Designing a nanobody against an Activator of Hsp90 ATPase homologue 1/2-like protein

The starting design was a 116-residue nanobody (VHH) modelled against one helix of an Activator of Hsp90 ATPase homologue 1/2-like C-terminal domain-containing protein from Actinomycetota. All structures and outcomes described here came from a structural model and are plausible predictions, untested by experiment.

Target sequence: MTVGRSKDAGWMIGVSETVASPVATVWDFMLSQDGLATWLGGDVTLQPEKGAPYETADGTTGEVRGFREHDRVRLTWRPKDRAHESTIQFTVSAKGNKGDKTTLRFHQERLTGPEEREAQRVHWRGVLDTIVHKLGNRD

Starting nanobody: EVQLVESGGGLVQAGGSLRLFCAASGFDFSYYNFAWLRQAPGKRREWVALIFINGFTDYADSVKDRFTISRDNAKNTVSLQMNSLKPEDTAIYFCARYFGSRIELWGQGTQVTVSS

In silico complex, binder last:
């Protein structure tokens, strides 16, 4: 099995972290202006309807491909300086049975090869670590 | 060998400045977040400043606007510029590496002493 490649999705990457916050708290942060500025870009509002377009202040464009409250957001994604679009998704899911922890995962697919995959892994790790810090769960 | 080595500490009068350096070796510097922490005599170790892979920085309220953390991925160094130093900034300053949310490696520290 080839790690990081799927015939249906091209090359892909995922990063995740568990935070000591309830799902609703993490979700609300991800869609707040501060959260959006961290992982997507500033001055953006996402409409929940599939096909709805978005554009950030720094020129990232795409459209909503999935939006399920307290679960996931899935977008096509093309920053201004990139030659092609990809698909990104974050998910939030409860960890354990006490409602006090959440696993936050970023996933990206339709990458063009292993070099881009590694660059995007570094990018999303940095984004994830920033979000975890802002939520107050750093060591 | 994997290590972090701090330098640049010393004695300085209140209101003065110092610049600390942290040299990293033995690992891929660009994959990690870094922080400066400090420990004053009789006190718990506290974080001071952090810098992430993506360049995001944050600071403890007590040093905000006086200290600036930076990184140089080409030289494998982290720096802490400390301005407007106060006696309460007296501490051993440590460079730390972390991945995700965990501190995994510490330097030995460099002493900063601020006299009134």

Residues are numbered sequentially along each chain, not by an antibody scheme. The nanobody's CDR2 supplied most of the interface. L50 lay against target H133, F52 covered target D129, T130 and H133, and F56 rested on target T130, H133 and K134. N54 hydrogen-bonded to target T130 and the backbone of G126, and D58 to target H133. In CDR1, N33 hydrogen-bonded to target D129, while Y31 bonded to target E118 and leaned on V122. Each candidate was made from, and compared with, the best design so far, called the parent sequence.

1. The candidate F56Y + T57I + S101G + I103A ranked lower than the parent sequence. The model could not place it with confidence. Of the replaced residues, only F56 had been firmly engaged, although S101 in CDR3 grazed target E17 and V132. An added hydroxyl may have disturbed the fit at position 56, but that replacement was not isolated.

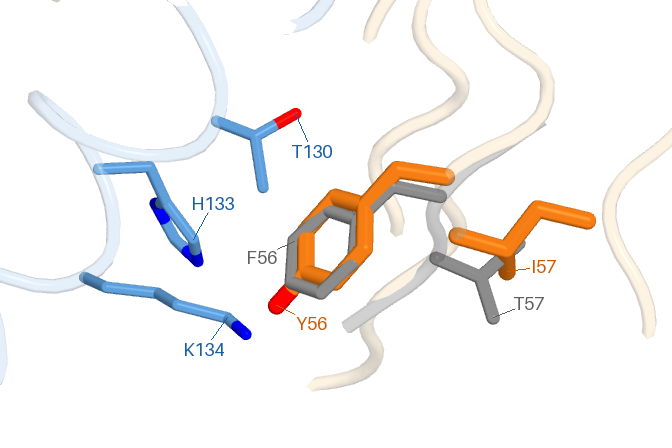
F56Y and T57I near target T130, H133 and K134, with old side chains in gray, new ones in orange and target residues in blue. Only one of the repeated predictions is pictured each time, with dashes for its possible hydrogen bonds; some don't hold up in repeat predictions, and the text doesn't count them.

2. With Y31N, predicted binding was stronger. The small amide gave up the tyrosine's hydrogen bond to target E118 and only brushed V122, while nanobody I53 gained contact with target G126. Removing the bulky ring perhaps let CDR2 settle closer to the helix. This candidate became the parent sequence.

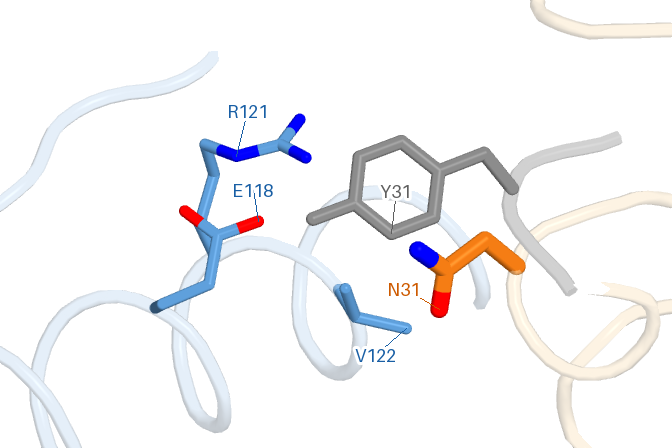
Y31N beside target E118, R121 and V122.

3. F56H greatly underperformed in silico. The phenyl ring had rested on target T130 and K134, and with histidine there was no dependable pose. Both residues offer nonpolar surface, a methyl group on threonine and a methylene chain on lysine, which a smaller, more polar ring probably covered poorly.

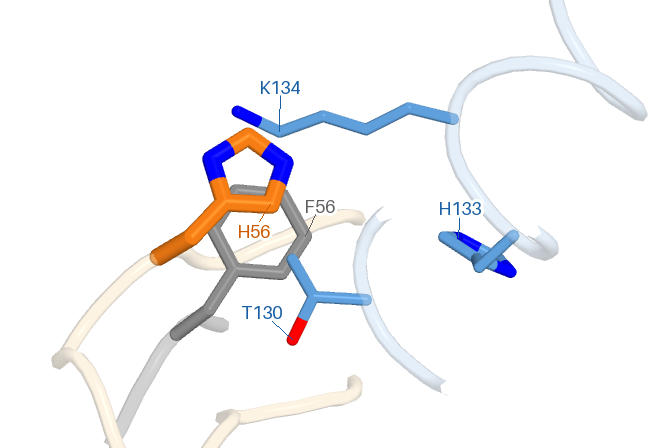
F56H with target T130, H133 and K134.

4. D28N + G100I + S101G + I103Y ranked higher, and all four replacements were carried forward. In CDR3, G100 had scarcely reached target D129, whereas I100 fitted against D129, V132 and H133. Positions 28, 101 and 103 made no lasting target contact before or after. The new hydrophobic side chain at 100 was the likeliest contributor, though the others could have altered loop shape.

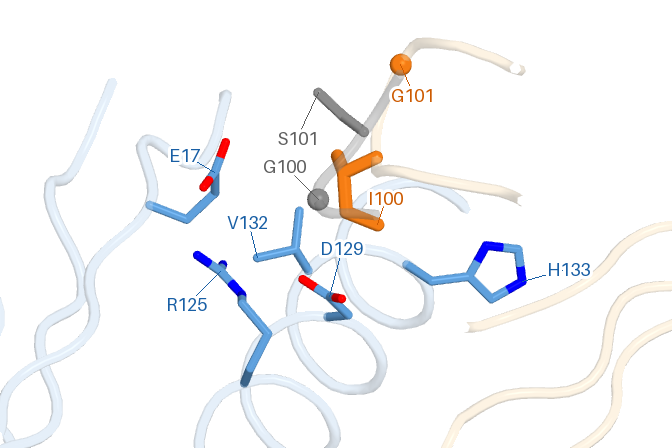
G100I and S101G near target E17, R125, D129, V132 and H133.

5. Predicted binding was much weaker for N33D + F52H + N54T + F56M, which yielded no reliable complex. The replacements removed both phenyl rings from CDR2 and changed the asparagines that had bonded to target D129 and T130. D33 would also have brought a negative charge toward target D129. Any of these could have contributed.

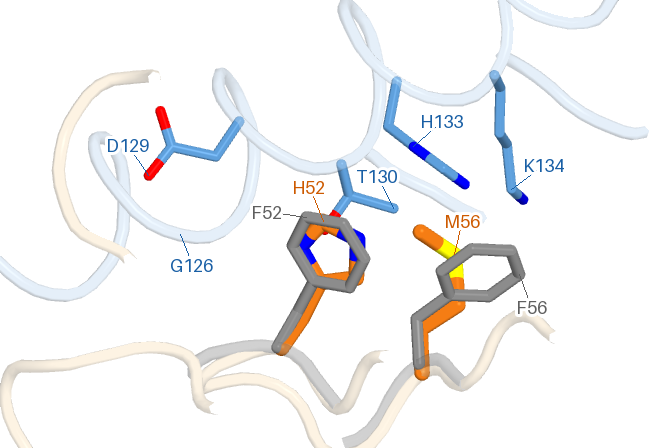
F52H and F56M laid onto the earlier design's pose, with target G126, D129, T130, H133 and K134.

6. N31D + N54T + F56Q + D58Y also ranked far lower. In the parent sequence, N31 touched target V122, N54 bonded to T130, F56 covered T130 and K134, and D58 lay against H133 while hydrogen-bonding to it and to N137. With all these residues changed, the placement became uncertain, and no single cause could be assigned.

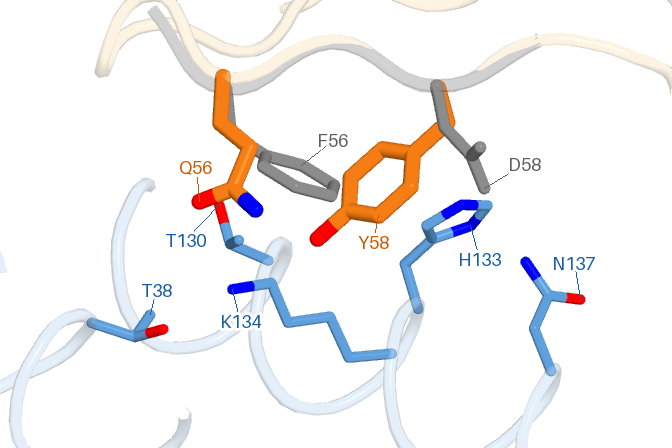
D58Y and F56Q laid onto the earlier design's pose, with target T38, T130, H133, K134 and N137.

7. The candidate F56M + D58I + I100V fell far below the parent sequence in the ranking and had no convincing pose. Methionine lacked the flat face that F56 presented to target T130 and K134, and isoleucine could not form the hydrogen bonds of D58. Valine offered less reach than I100 toward target D129, V132 and H133. Their separate costs were unresolved.

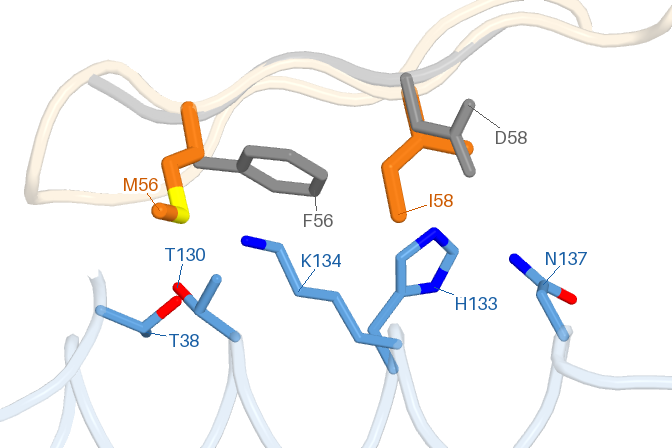
F56M and D58I laid onto the earlier design's pose, with target T38, T130, H133, K134 and N137.

8. For N31R + N33L + F52M + I100V, computed binding weakened sharply. Leucine could not keep the hydrogen bond from position 33 to target D129, and arginine introduced a long, charged side chain near target V122. The residues at 52 and 100, both lying on target D129 and H133, changed as well. No trustworthy structure emerged to show which replacement mattered.

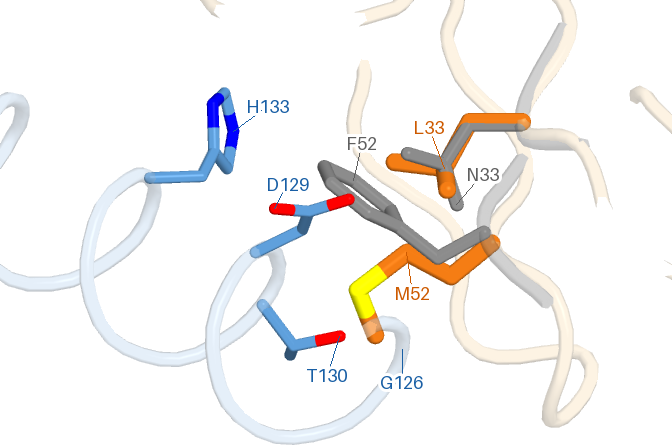
F52M and N33L laid onto the earlier design's pose, with target G126, D129, T130 and H133.

9. F52E ranked far lower, with no well-defined pose. F52 had sat centrally on target D129, T130 and H133. Glutamate removed that nonpolar cover and would have placed a carboxylate beside target D129, so charge repulsion and the cost of burying a charge were both likely penalties.

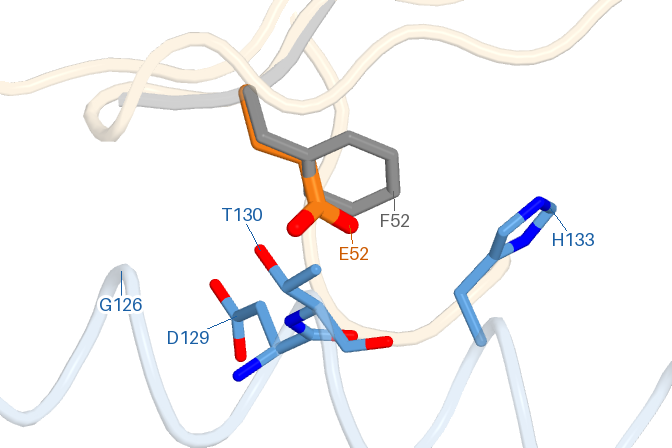
F52E laid onto the earlier design's pose, with target G126, D129, T130 and H133.

10. I53L underperformed the parent sequence in silico. Leucine touched target V122 and G126 just as isoleucine had, and nanobody I100 even gained contact with target E17. The contacts did not explain the decline, although isoleucine's branching close to the backbone may have suited the CDR2 loop better.

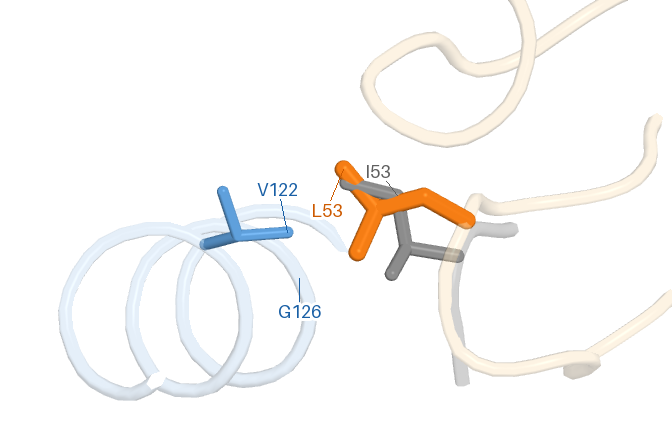
I53L against target V122 and G126.

11. D58I alone made predicted binding much weaker. The aspartate had hydrogen-bonded to target H133 and N137, where the helix gives way to a loop. A hydrocarbon side chain could supply neither bond, which plausibly explained why the model no longer settled on a pose.

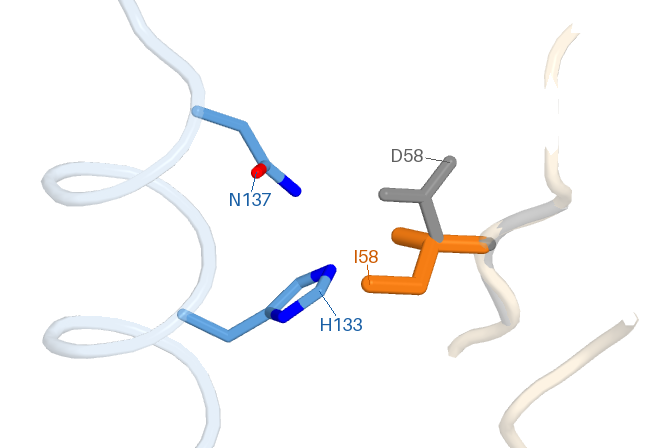
D58I laid onto the earlier design's pose, with target H133 and N137.

12. D58L likewise ranked far lower and could not be positioned reliably. Leucine resembles aspartate in its branching but has no acceptor atoms to offer target H133 or N137. Together with the isoleucine result, this suggested that polar chemistry mattered more here than shape.

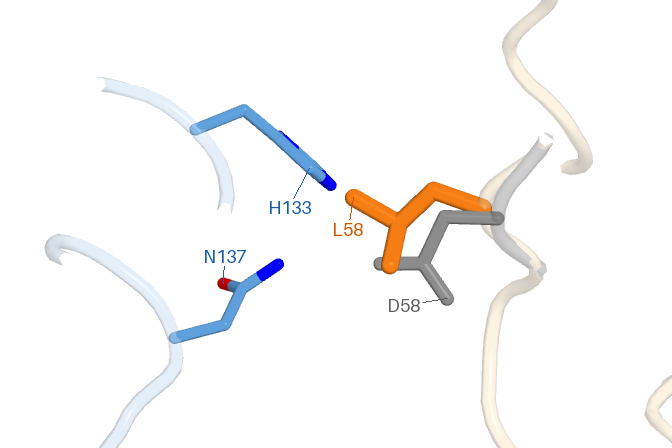
D58L laid onto the earlier design's pose, with target H133 and N137.

13. F52L + F56V + I100L underperformed by a wide margin in silico, leaving the binding mode uncertain. All three positions stayed hydrophobic, but the rings at 52 and 56 became smaller side chains and the branch point at 100 moved. Hydrophobicity alone was apparently insufficient to fit the target surface from D129 to K134.

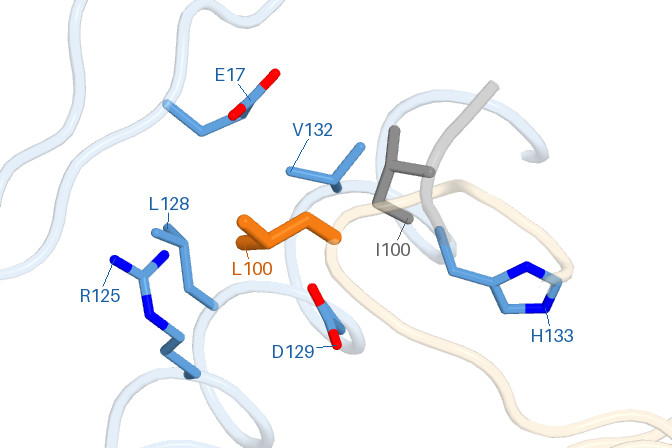
I100L with target E17, R125, L128, D129, V132 and H133.

14. F52M left the ranking essentially unchanged, and the parent sequence was retained. Methionine kept the contacts with target D129 and H133 and lost the one with T130. A long, flexible, nonpolar side chain could evidently stand in for the ring, so F52M alone was unlikely to explain the result of candidate 8.

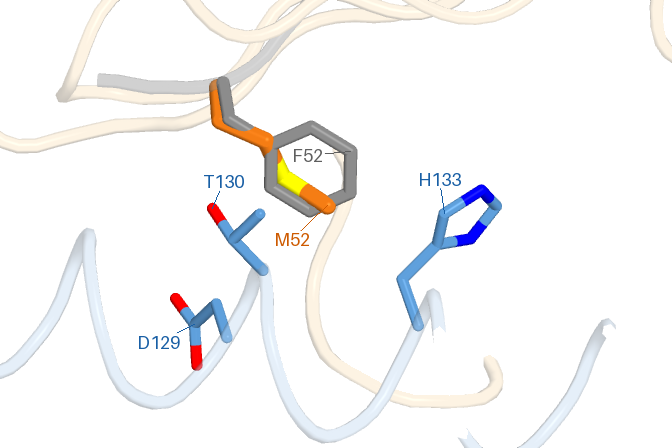
F52M against target D129, T130 and H133.

15. With N33S, predicted binding was far weaker and no credible pose remained. Asparagine had hydrogen-bonded to target D129. The shorter serine may have fallen short of that carboxylate, with nothing else in this candidate to compensate.

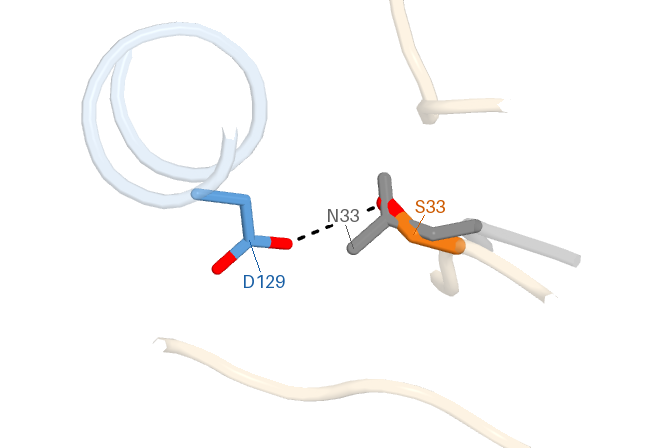
N33S beside target D129.

16. N33G + T57I + Y98R strongly outperformed the parent sequence in silico and replaced it. In CDR3, Y98 had only skimmed target H133, whereas R98 formed salt bridges with D129 and D139. G33 gave up the hydrogen bond to target D129, and position 57 stayed out of steady contact. The pose shifted: nanobody W47 and L50 came against target H133, I100 exchanged target V132 for E17, and D58 stopped packing against H133. Arginine plausibly took over as the partner of D129, with glycine making room, which would explain why losing N33 was tolerated here. None of the three replacements was tested alone.

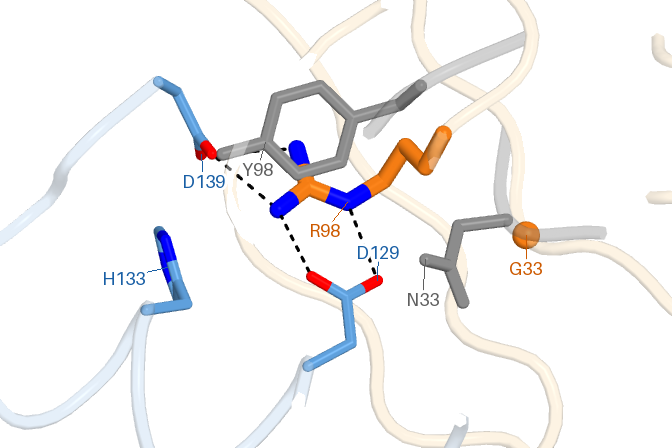
Y98R and N33G with target D129, H133 and D139.

Candidate 16 was the best design overall, ranking far higher than the start with a confidently predicted interface. It carried D28N + Y31N + N33G + T57I + Y98R + G100I + S101G + I103Y.

Final nanobody: EVQLVESGGGLVQAGGSLRLFCAASGFNFSNYGFAWLRQAPGKRREWVALIFINGFIDYADSVKDRFTISRDNAKNTVSLQMNSLKPEDTAIYFCARRFIGRYELWGQGTQVTVSS

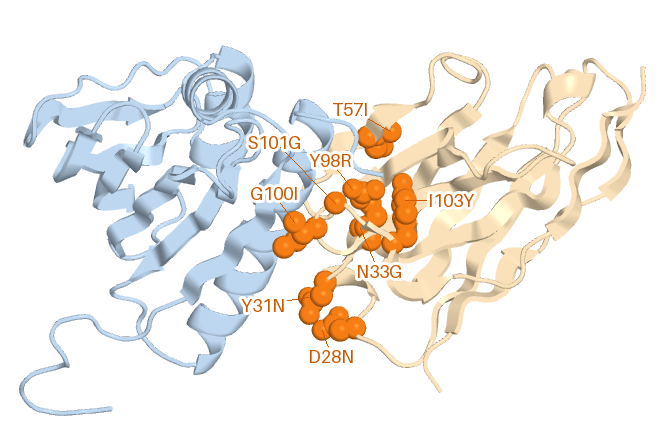
The whole final complex, with the target in pale blue, the nanobody in pale orange and side chains that differ from the start as orange spheres.

The predictions favored a binder that covered the target helix from V122 to K134 with nonpolar side chains and gave target D129 a polar partner. In the final design, R98 bridged target D129 and D139, alongside a backbone hydrogen bond from G101 to D129. Position 56 favored phenylalanine over target T130 and K134, while position 52 accepted phenylalanine or methionine over target D129 and H133. Position 58 favored aspartate for its bond to target H133, and isoleucine at 53 and asparagine at 31 suited the G126 and V122 end. The best design also had N54 bonded to target T130, I100 against target E17, R125, L128 and D129, W47 and L50 on target H133, and W47 and Y103 on target D139, although their individual contributions were not isolated. The predictions disfavored an acidic residue at 52, histidine at 56, aliphatic residues at 58, leucine at 53, and shortening N33 without supplying another partner for target D129.